Biochemist: The target is a bacterial YCII-related domain-containing protein: MIKYLVLAMRTPAWSDAAIEPHRQWLAAVREAGQLDCTGRFPDGSGGAYVVLAENLDAARELVFTDPIHTSGASDLTIYEWEITG

The starting nanobody, numbered sequentially rather than by an antibody scheme, is: QLQLVESGGGLVQAGGSLRLSCTASGRTDAMGWFRQGPGKEREFVALILSGSGNTYYADSVKGRFTISRDNAKNTLYLQMNSLKSEDTAVYYCAAFRYSEGGEQYPQYWGKGTRVTVSS

Modelled complex:
């Protein structure tokens, strides 16, 4: 599977109510063996996580179900990511 | 507009079982179940992807709940076994449709079906 870097940047519609559903979703993706790592930006602008998927369409199919996005709290951008270090 | 109709909620004793259904009026790329308990925020329960068929579960329900889908009927199911009082909530069906190009897209929600688990 390929790694996809997902940037989750907060929108003006951000709500803390999205945090717990997002964490639960991440845990489910991790349990499925499809979550490499997660992180937050300390300035509060958002965070990022890395998922494993067969291709970009598969990554989108999964990632756009994330409650951080579906609630309107964050916009997601997805990059195919080759690890060099 | 995609329409979602849930059914199957009710009152059940702890340790019992229920099956929820949700029928979609059209194509979906993913479907899932969320729930909102008394005085709580809406929380993720389970998800199934329409393409791959892959399933994902919240830790609190893993091993007890099974999500499945009948593609011919556009119907999503949640089989809930070994129910606990903590499972008492309104359960919402959610569906996701993506346009070509993978832009952000509206999520669709049913009106919910109430599940009450008594001790």
């Amino acid at each position: 599977m390929i790694k996809y870097l997902v940037l989750a940047m907060r929108t003006p519609a951000w709500s803390d109510a999205a945090i717990e559903p997002h964490r639960q979703w991440l845990a489910a993706v991790r349990e499925a063996g499809q979550l490499d790592c997660t992180g937050r930006f300390p300035d509060g602008s958002g965070g990022a996580y890395v998922v494993l998927a067969e291709n970009l369409d598969a990554a989108r199919e999964l990632v756009f179900t994330d409650p951080i996005h579906t609630s309107g709290a964050s916009d997601l951008t997805i990059y195919e990511w080759e690890i060099t270090g | 507009q995609l329409q979602l109709v849930e059914s199957g909620g009710g009152l059940v004793q702890a340790g019992g079982s229920l099956r929820l259904s949700c029928t979609a009026s059209g194509r979906t790329d993913a479907m899932g179940w969320f729930r909102q308990g008394p005085g709580k925020e809406r929380e993720f329960v389970a998800l199934i992807l329409s393409g791959s068929g892959n399933t994902y579960y919240a830790d609190s329900v893993k091993g007890r709940f099974t999500i499945s889908r009948d593609n011919a009927k556009n119907t999503l199911y949640l089989q809930m076994n070994s129910l606990k009082s903590e499972d008492t909530a309104v359960y919402y069906c959610a569906a996701f449709r993506y346009s070509e190009g993978g832009e952000q897209y509206p999520q669709y929600w049913g009106k919910g079906t109430r599940v009450t688990v008594s001790s």

Structural biologist: All the structures and outcomes here are computed predictions, not measurements.

Biochemist: Is Y56T with Q107R in the binder tolerated without loss of predicted affinity?

Structural biologist: No, predicted affinity falls sharply. In the starting design, our baseline, binder Y56 rests against target A28, V29, A32, Q34 and L62 and hydrogen-bonds to Q34. Binder Q107 lies against target T70 and hydrogen-bonds to its backbone. The mutant has no reliable pose, and this design alone cannot show which mutation is responsible.

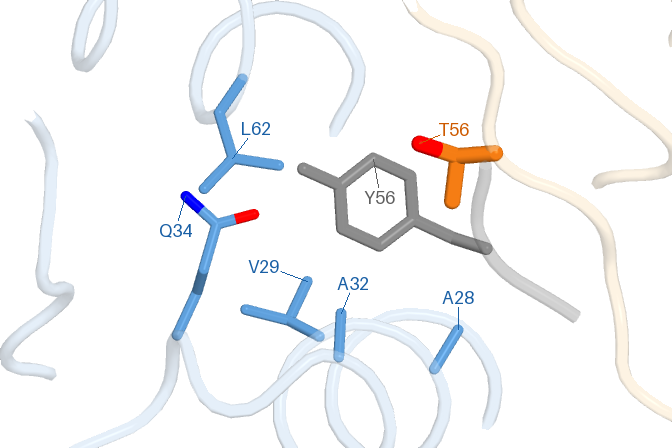
Y56T beside target A28, V29, A32, Q34 and L62, with the old side chain gray, the new one orange and target residues blue. Dashes in these pictures mark polar contacts in a single prediction; some don't hold up in repeat predictions, and the text doesn't count them.

Biochemist: How would you categorise Y56V alone: affinity-enhancing, reducing or neutral?

Structural biologist: Strongly affinity-reducing in the prediction, with no convincing placement on the target. Valine is hydrophobic, but it is probably too short to cover the largely nonpolar patch under the tyrosine ring, and it cannot hydrogen-bond to target Q34.

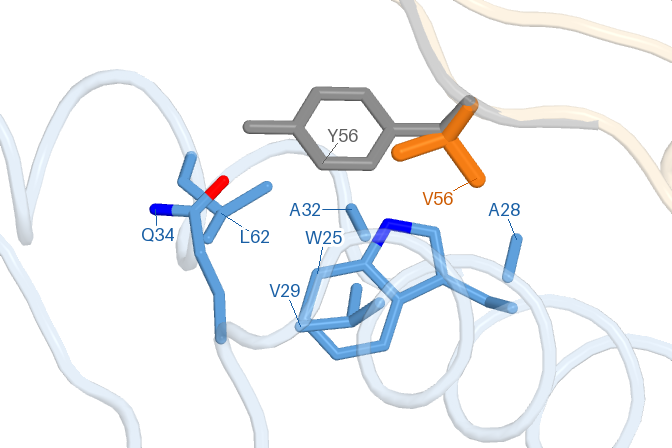
Y56V overlaid on the baseline pose, with target W25, A28, V29, A32, Q34 and L62.

Biochemist: Does Y56F improve binding?

Structural biologist: No, modelled binding gets worse, though less severely than with valine. Phenylalanine keeps the ring and lacks only the hydroxyl that bonds to target Q34. Its pose is uncertain too, but the comparison suggests that both ring and hydroxyl contribute.

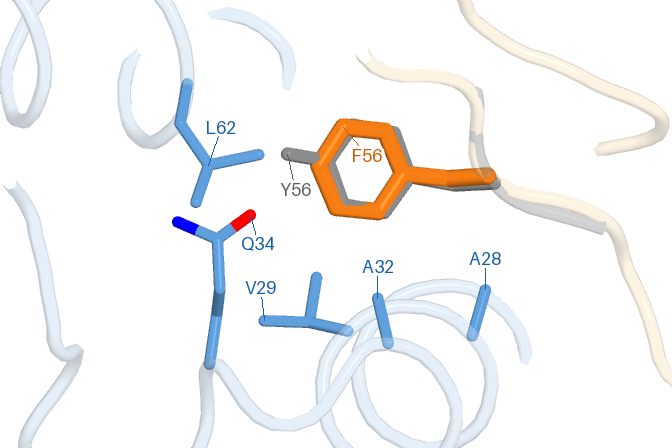
Y56F beside target A28, V29, A32, Q34 and L62.

Biochemist: Gain, loss or no change from Y56T with F96G?

Structural biologist: A large predicted loss. Besides giving up the tyrosine, the binder loses the F96 ring that sits against target T65 and T70. No dependable pose emerges. Both sites plausibly lose packing, but their shares can't be separated here.

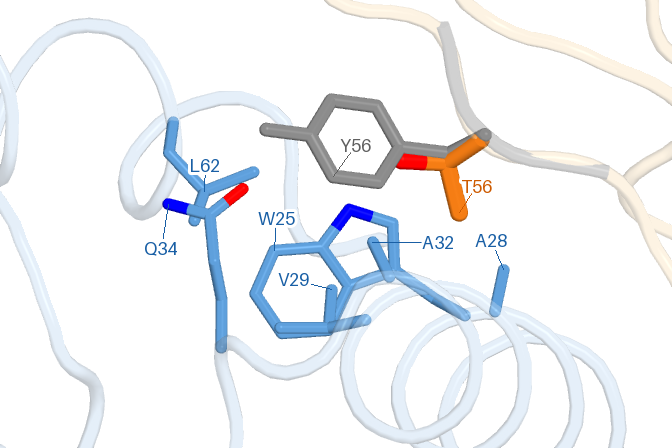
Y56T overlaid on the baseline pose, near target W25, A28, V29, A32, Q34 and L62.

Biochemist: How does L47K with L49I change binding?

Structural biologist: It badly erodes predicted binding. Binder L47 normally contacts target T65, while L49 meets target E61 and L62. Lysine may put a charge where a nonpolar side chain fits, and isoleucine branches closer to the backbone than leucine. Without a trustworthy pose, either explanation is conjecture.

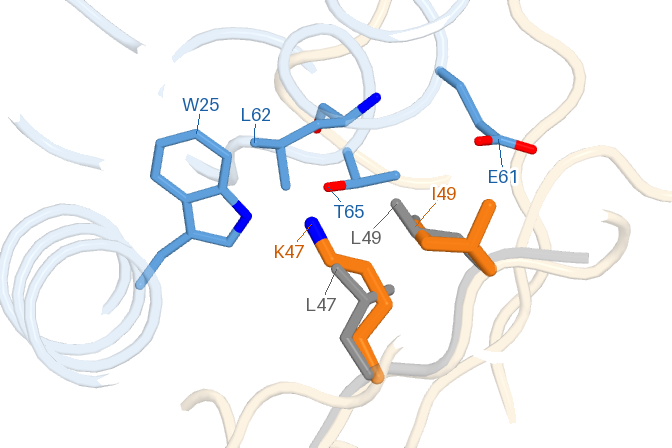
L47K and L49I overlaid on the baseline pose, with target W25, E61, L62 and T65.

Biochemist: Should I expect L49R with Q104H to leave binding intact, or change it?

Structural biologist: Expect a change, much for the worse. Binder Q104 has no consistent target contact to lose, so suspicion falls on L49R, though it isn't isolated. Arginine might seem a partner for target E61, but it may suit neighbouring L62 poorly. The mutant can't be placed reliably enough to tell.

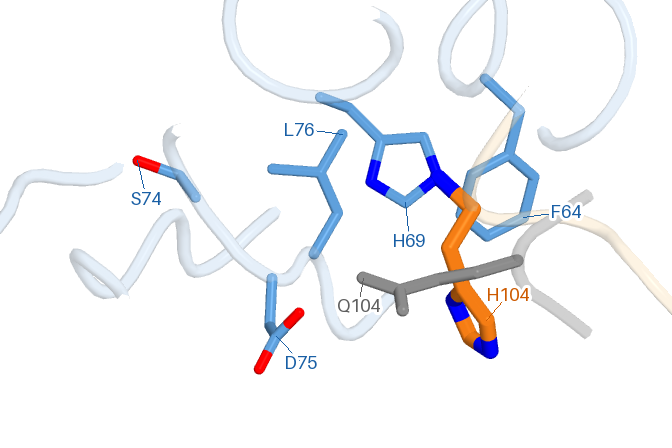
Q104H beside target F64, H69, S74, D75 and L76.

Biochemist: Is F96G tolerated on its own?

Structural biologist: No, much of the predicted affinity is lost, along with any clear pose. Glycine leaves no side chain to cover target T65 and T70, and it may also loosen the binder's backbone. So this mutation is damaging even with binder Y56 intact.

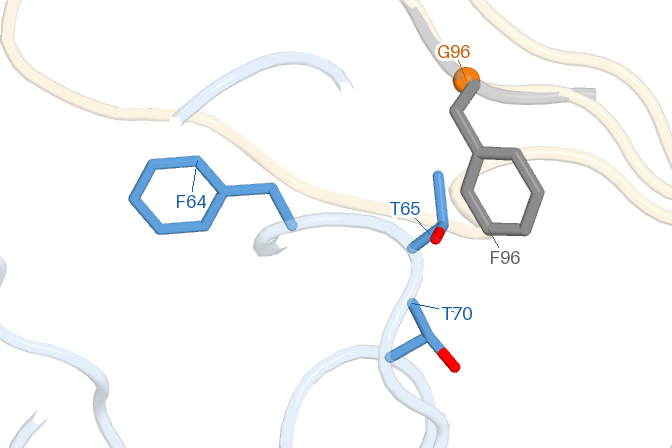
F96G overlaid on the baseline pose, with target F64, T65 and T70.

Biochemist: Is Q107T enhancing, reducing or neutral for affinity?

Structural biologist: About neutral, as modelled, so the baseline stays. Threonine loses the glutamine's hydrogen bond to the backbone of target T70 and only grazes that residue. The bond apparently adds little, perhaps because water can satisfy the same groups.

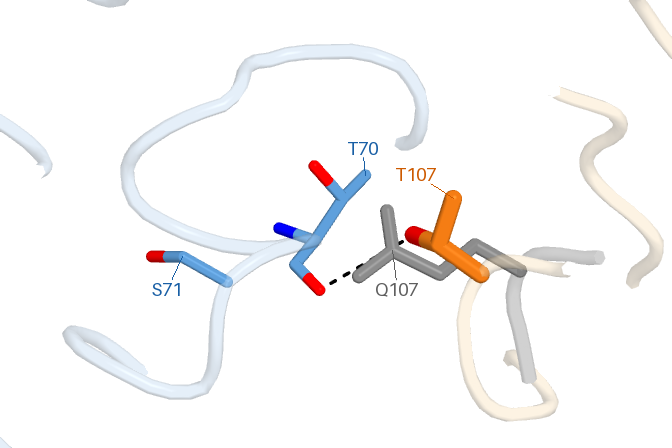
Q107T beside target T70 and S71.

Biochemist: Does Y98H improve binding?

Structural biologist: No, predicted binding is roughly unchanged, and the mutation isn't kept. Binder Y98 leans on target E61 and hydrogen-bonds to its backbone, whereas histidine makes no lasting contact. Those tyrosine contacts seem dispensable in this baseline.

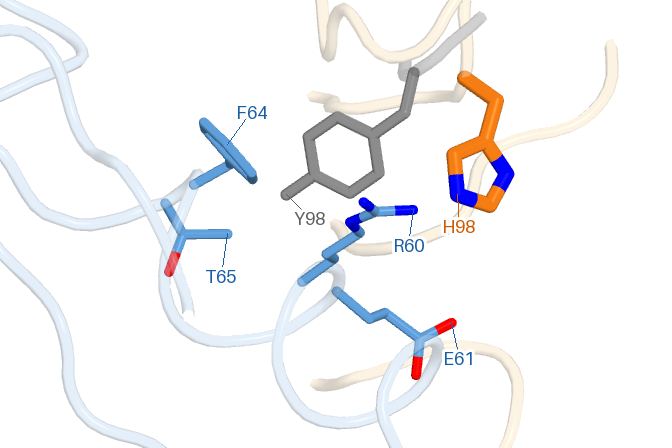
Y98H beside target R60, E61, F64 and T65.

Biochemist: Gain, loss or no change from L49Y?

Structural biologist: A heavy loss in computed binding, with no credible pose. Tyrosine may be too bulky for the leucine's place against target E61 and L62. That isolates a sensitivity at binder position 49, consistent with the paired designs carrying isoleucine or arginine there.

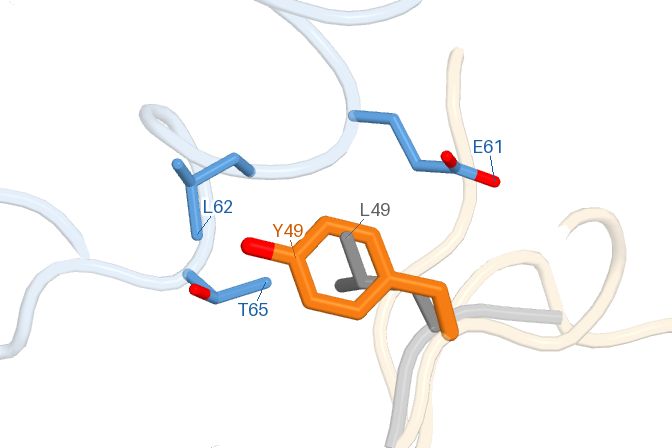
L49Y overlaid on the baseline pose, with target E61, L62 and T65.

Biochemist: Briefly, what does D29Y do to binding?

Structural biologist: It greatly boosts predicted binding, and this design becomes the baseline. Binder D29 only brushes target E61, while tyrosine packs against it. Removing a negative charge near a glutamate and adding a broad ring probably both help. Other binder contacts with target E61 shift too: Y98 gains a hydrogen bond to it, L49 stops packing there, and G51 loses its backbone hydrogen bond.

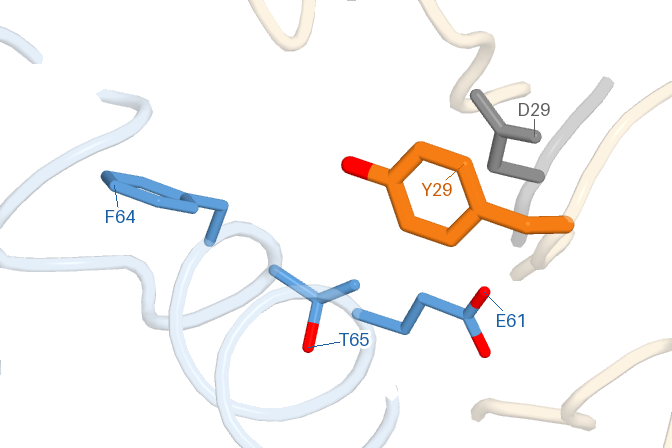
D29Y beside target E61, F64 and T65.

Biochemist: On that baseline, should I expect Q107V to leave binding intact, or change it?

Structural biologist: Expect a change for the better, and it is carried forward. Valine gives up the hydrogen bond to the backbone of target T70 but still packs against that residue, and binder Y105 gains a backbone hydrogen bond to target H69. Similarly shaped threonine is neutral, albeit on the earlier baseline, so nonpolar contact may be what counts here.

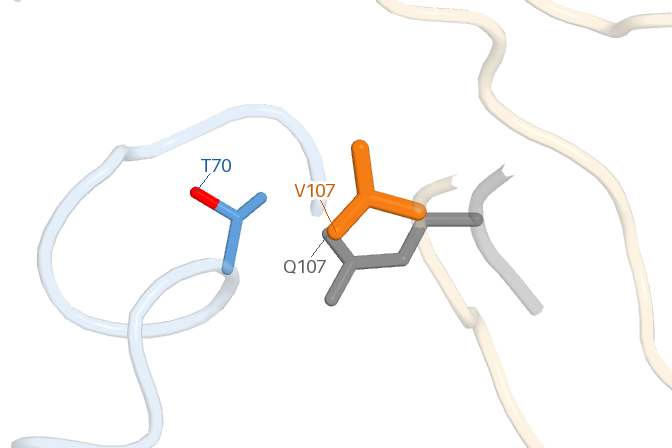
Q107V beside target T70.

Biochemist: Is Y29G with F96L tolerated without loss of affinity?

Structural biologist: No, computed affinity drops steeply. Binder G29 has no stable target contact, and L96 meets target F64 instead of T65 and T70. Binder Y98 lets go of target E61, and binder Y105 of target R60. New contacts from binder L49 and S50 to target E61 evidently don't compensate. Removing either ring could account for much of the damage.

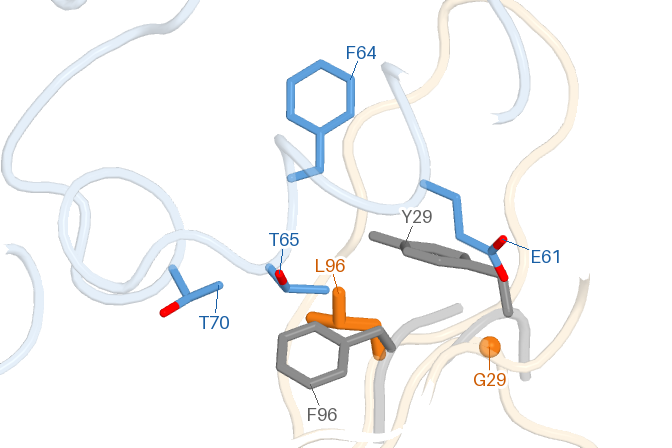
Y29G and F96L beside target E61, F64, T65 and T70.

Biochemist: Which category fits F96L with V107Y: enhancing, reducing or neutral?

Structural biologist: Strongly affinity-reducing, by prediction. Binder F96 and V107 both lie against target T70. Leucine may cover that surface poorly, and tyrosine may crowd it, but the pose is too uncertain to distinguish these possibilities.

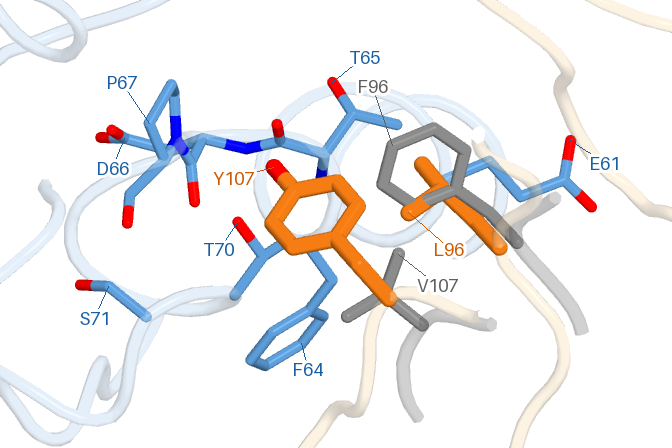
F96L and V107Y overlaid on the baseline pose, with target E61, F64, T65, D66, P67, T70 and S71.

Biochemist: Does G51R with Y98R improve binding?

Structural biologist: Yes, predicted binding improves, and both mutations join the baseline. Binder G51 has no persistent contact by this stage, whereas R51 forms a salt bridge with target E61. Binder R98 gives up the tyrosine's contacts with that glutamate and sits near target R60, a potentially repulsive pairing. Binder E43 also regains a hydrogen bond to target Q24 seen in the starting design. The salt bridge is a plausible source of the gain, but neither mutation is tested alone.

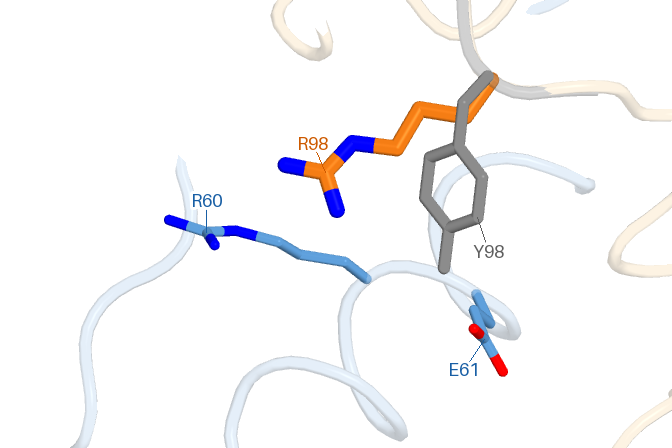
Y98R beside target R60 and E61.

Biochemist: Gain, loss or no change from N54T?

Structural biologist: Essentially no predicted change, so the binder keeps N54. Asparagine and threonine each just skim target Q34, which suggests there is little at stake in this swap.

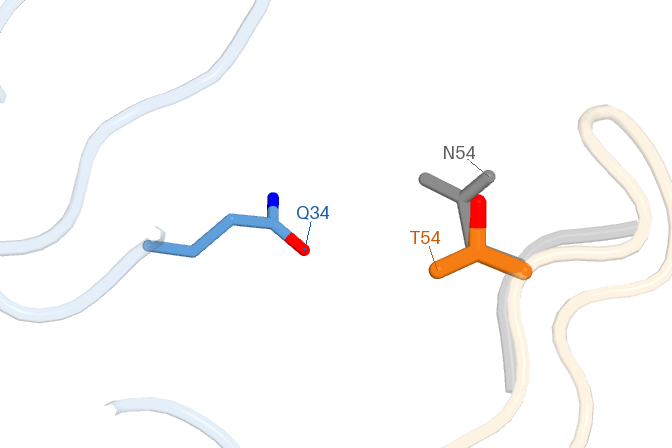
N54T beside target Q34.

Biochemist: In short, how does L47I with R51G affect binding?

Structural biologist: It erodes modelled binding. Isoleucine still contacts target T65 as leucine does, but returning to glycine removes the salt bridge with target E61. Hydrogen bonds also disappear between binder Y29 and the backbone of target F64, and between the backbone of binder F44 and target Q24. This supports a useful role for R51, although L47I may share the blame.

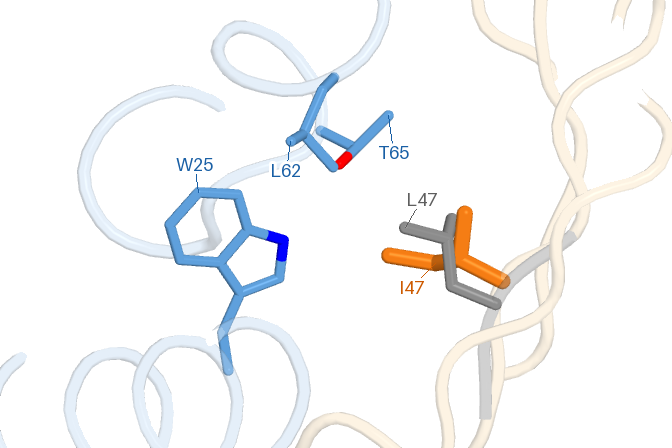
L47I beside target W25, L62 and T65.

Biochemist: Should I expect Y29H with L47Y to leave binding intact, or change it?

Structural biologist: Expect it to become far worse, with no well-defined pose. Histidine probably can't reproduce the way binder Y29 covers target E61 while reaching the backbone of F64, and tyrosine at binder position 47 may crowd target T65. Either or both could be responsible.

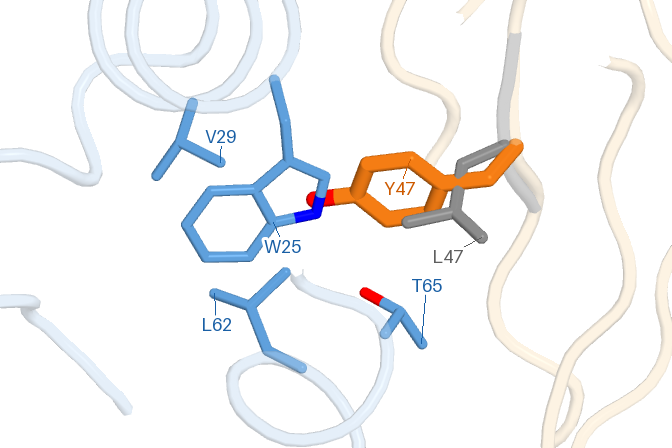
L47Y overlaid on the baseline pose, with target W25, V29, L62 and T65.

Biochemist: Which design is best overall?

Structural biologist: The one carrying D29Y, G51R, Y98R and Q107V. Its predicted binding is far better than the starting design's, and its interface is modelled with confidence. Its sequence is: QLQLVESGGGLVQAGGSLRLSCTASGRTYAMGWFRQGPGKEREFVALILSRSGNTYYADSVKGRFTISRDNAKNTLYLQMNSLKSEDTAVYYCAAFRRSEGGEQYPVYWGKGTRVTVSS

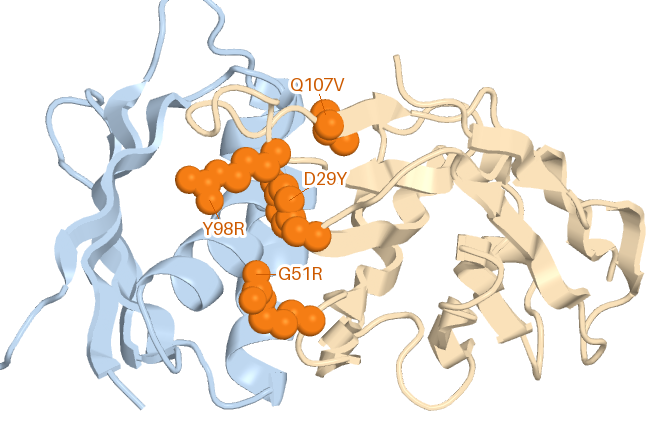
The whole final complex, with the target pale blue, the binder pale orange and the side chains that differ from the start as orange spheres.

Biochemist: So what does this target want from a binder?

Structural biologist: The predictions favor aromatic side chains laid against its helices. Binder position 56 does best with tyrosine, whose ring covers the patch around target A28, V29 and L62 while its hydroxyl reaches Q34. Binder position 96 favors phenylalanine against target T65 and T70. At binder position 29, tyrosine is much preferred to aspartate beside target E61.

Around those rings, they favor medium or small nonpolar side chains: leucine at binder positions 47 and 49, and valine at 107. Arginine at 51 pairs with target E61, though its support comes only from paired mutations. Binder F34, E41, E43, F44, K62 and Y105 also contact the target, but their preferences are untested. Binder positions 54 and 98 appear more forgiving.

The predictions argue against shrinking the binder's rings at 56 or 96, dropping the hydroxyl at 56, or putting tyrosine at 49. Less directly, they discourage replacing Y29 with something smaller and placing charged or bulky residues at 47, 49 or 107. They favor keeping close packing at these sites, while a hydrogen bond such as the one from binder Q107 can be given up.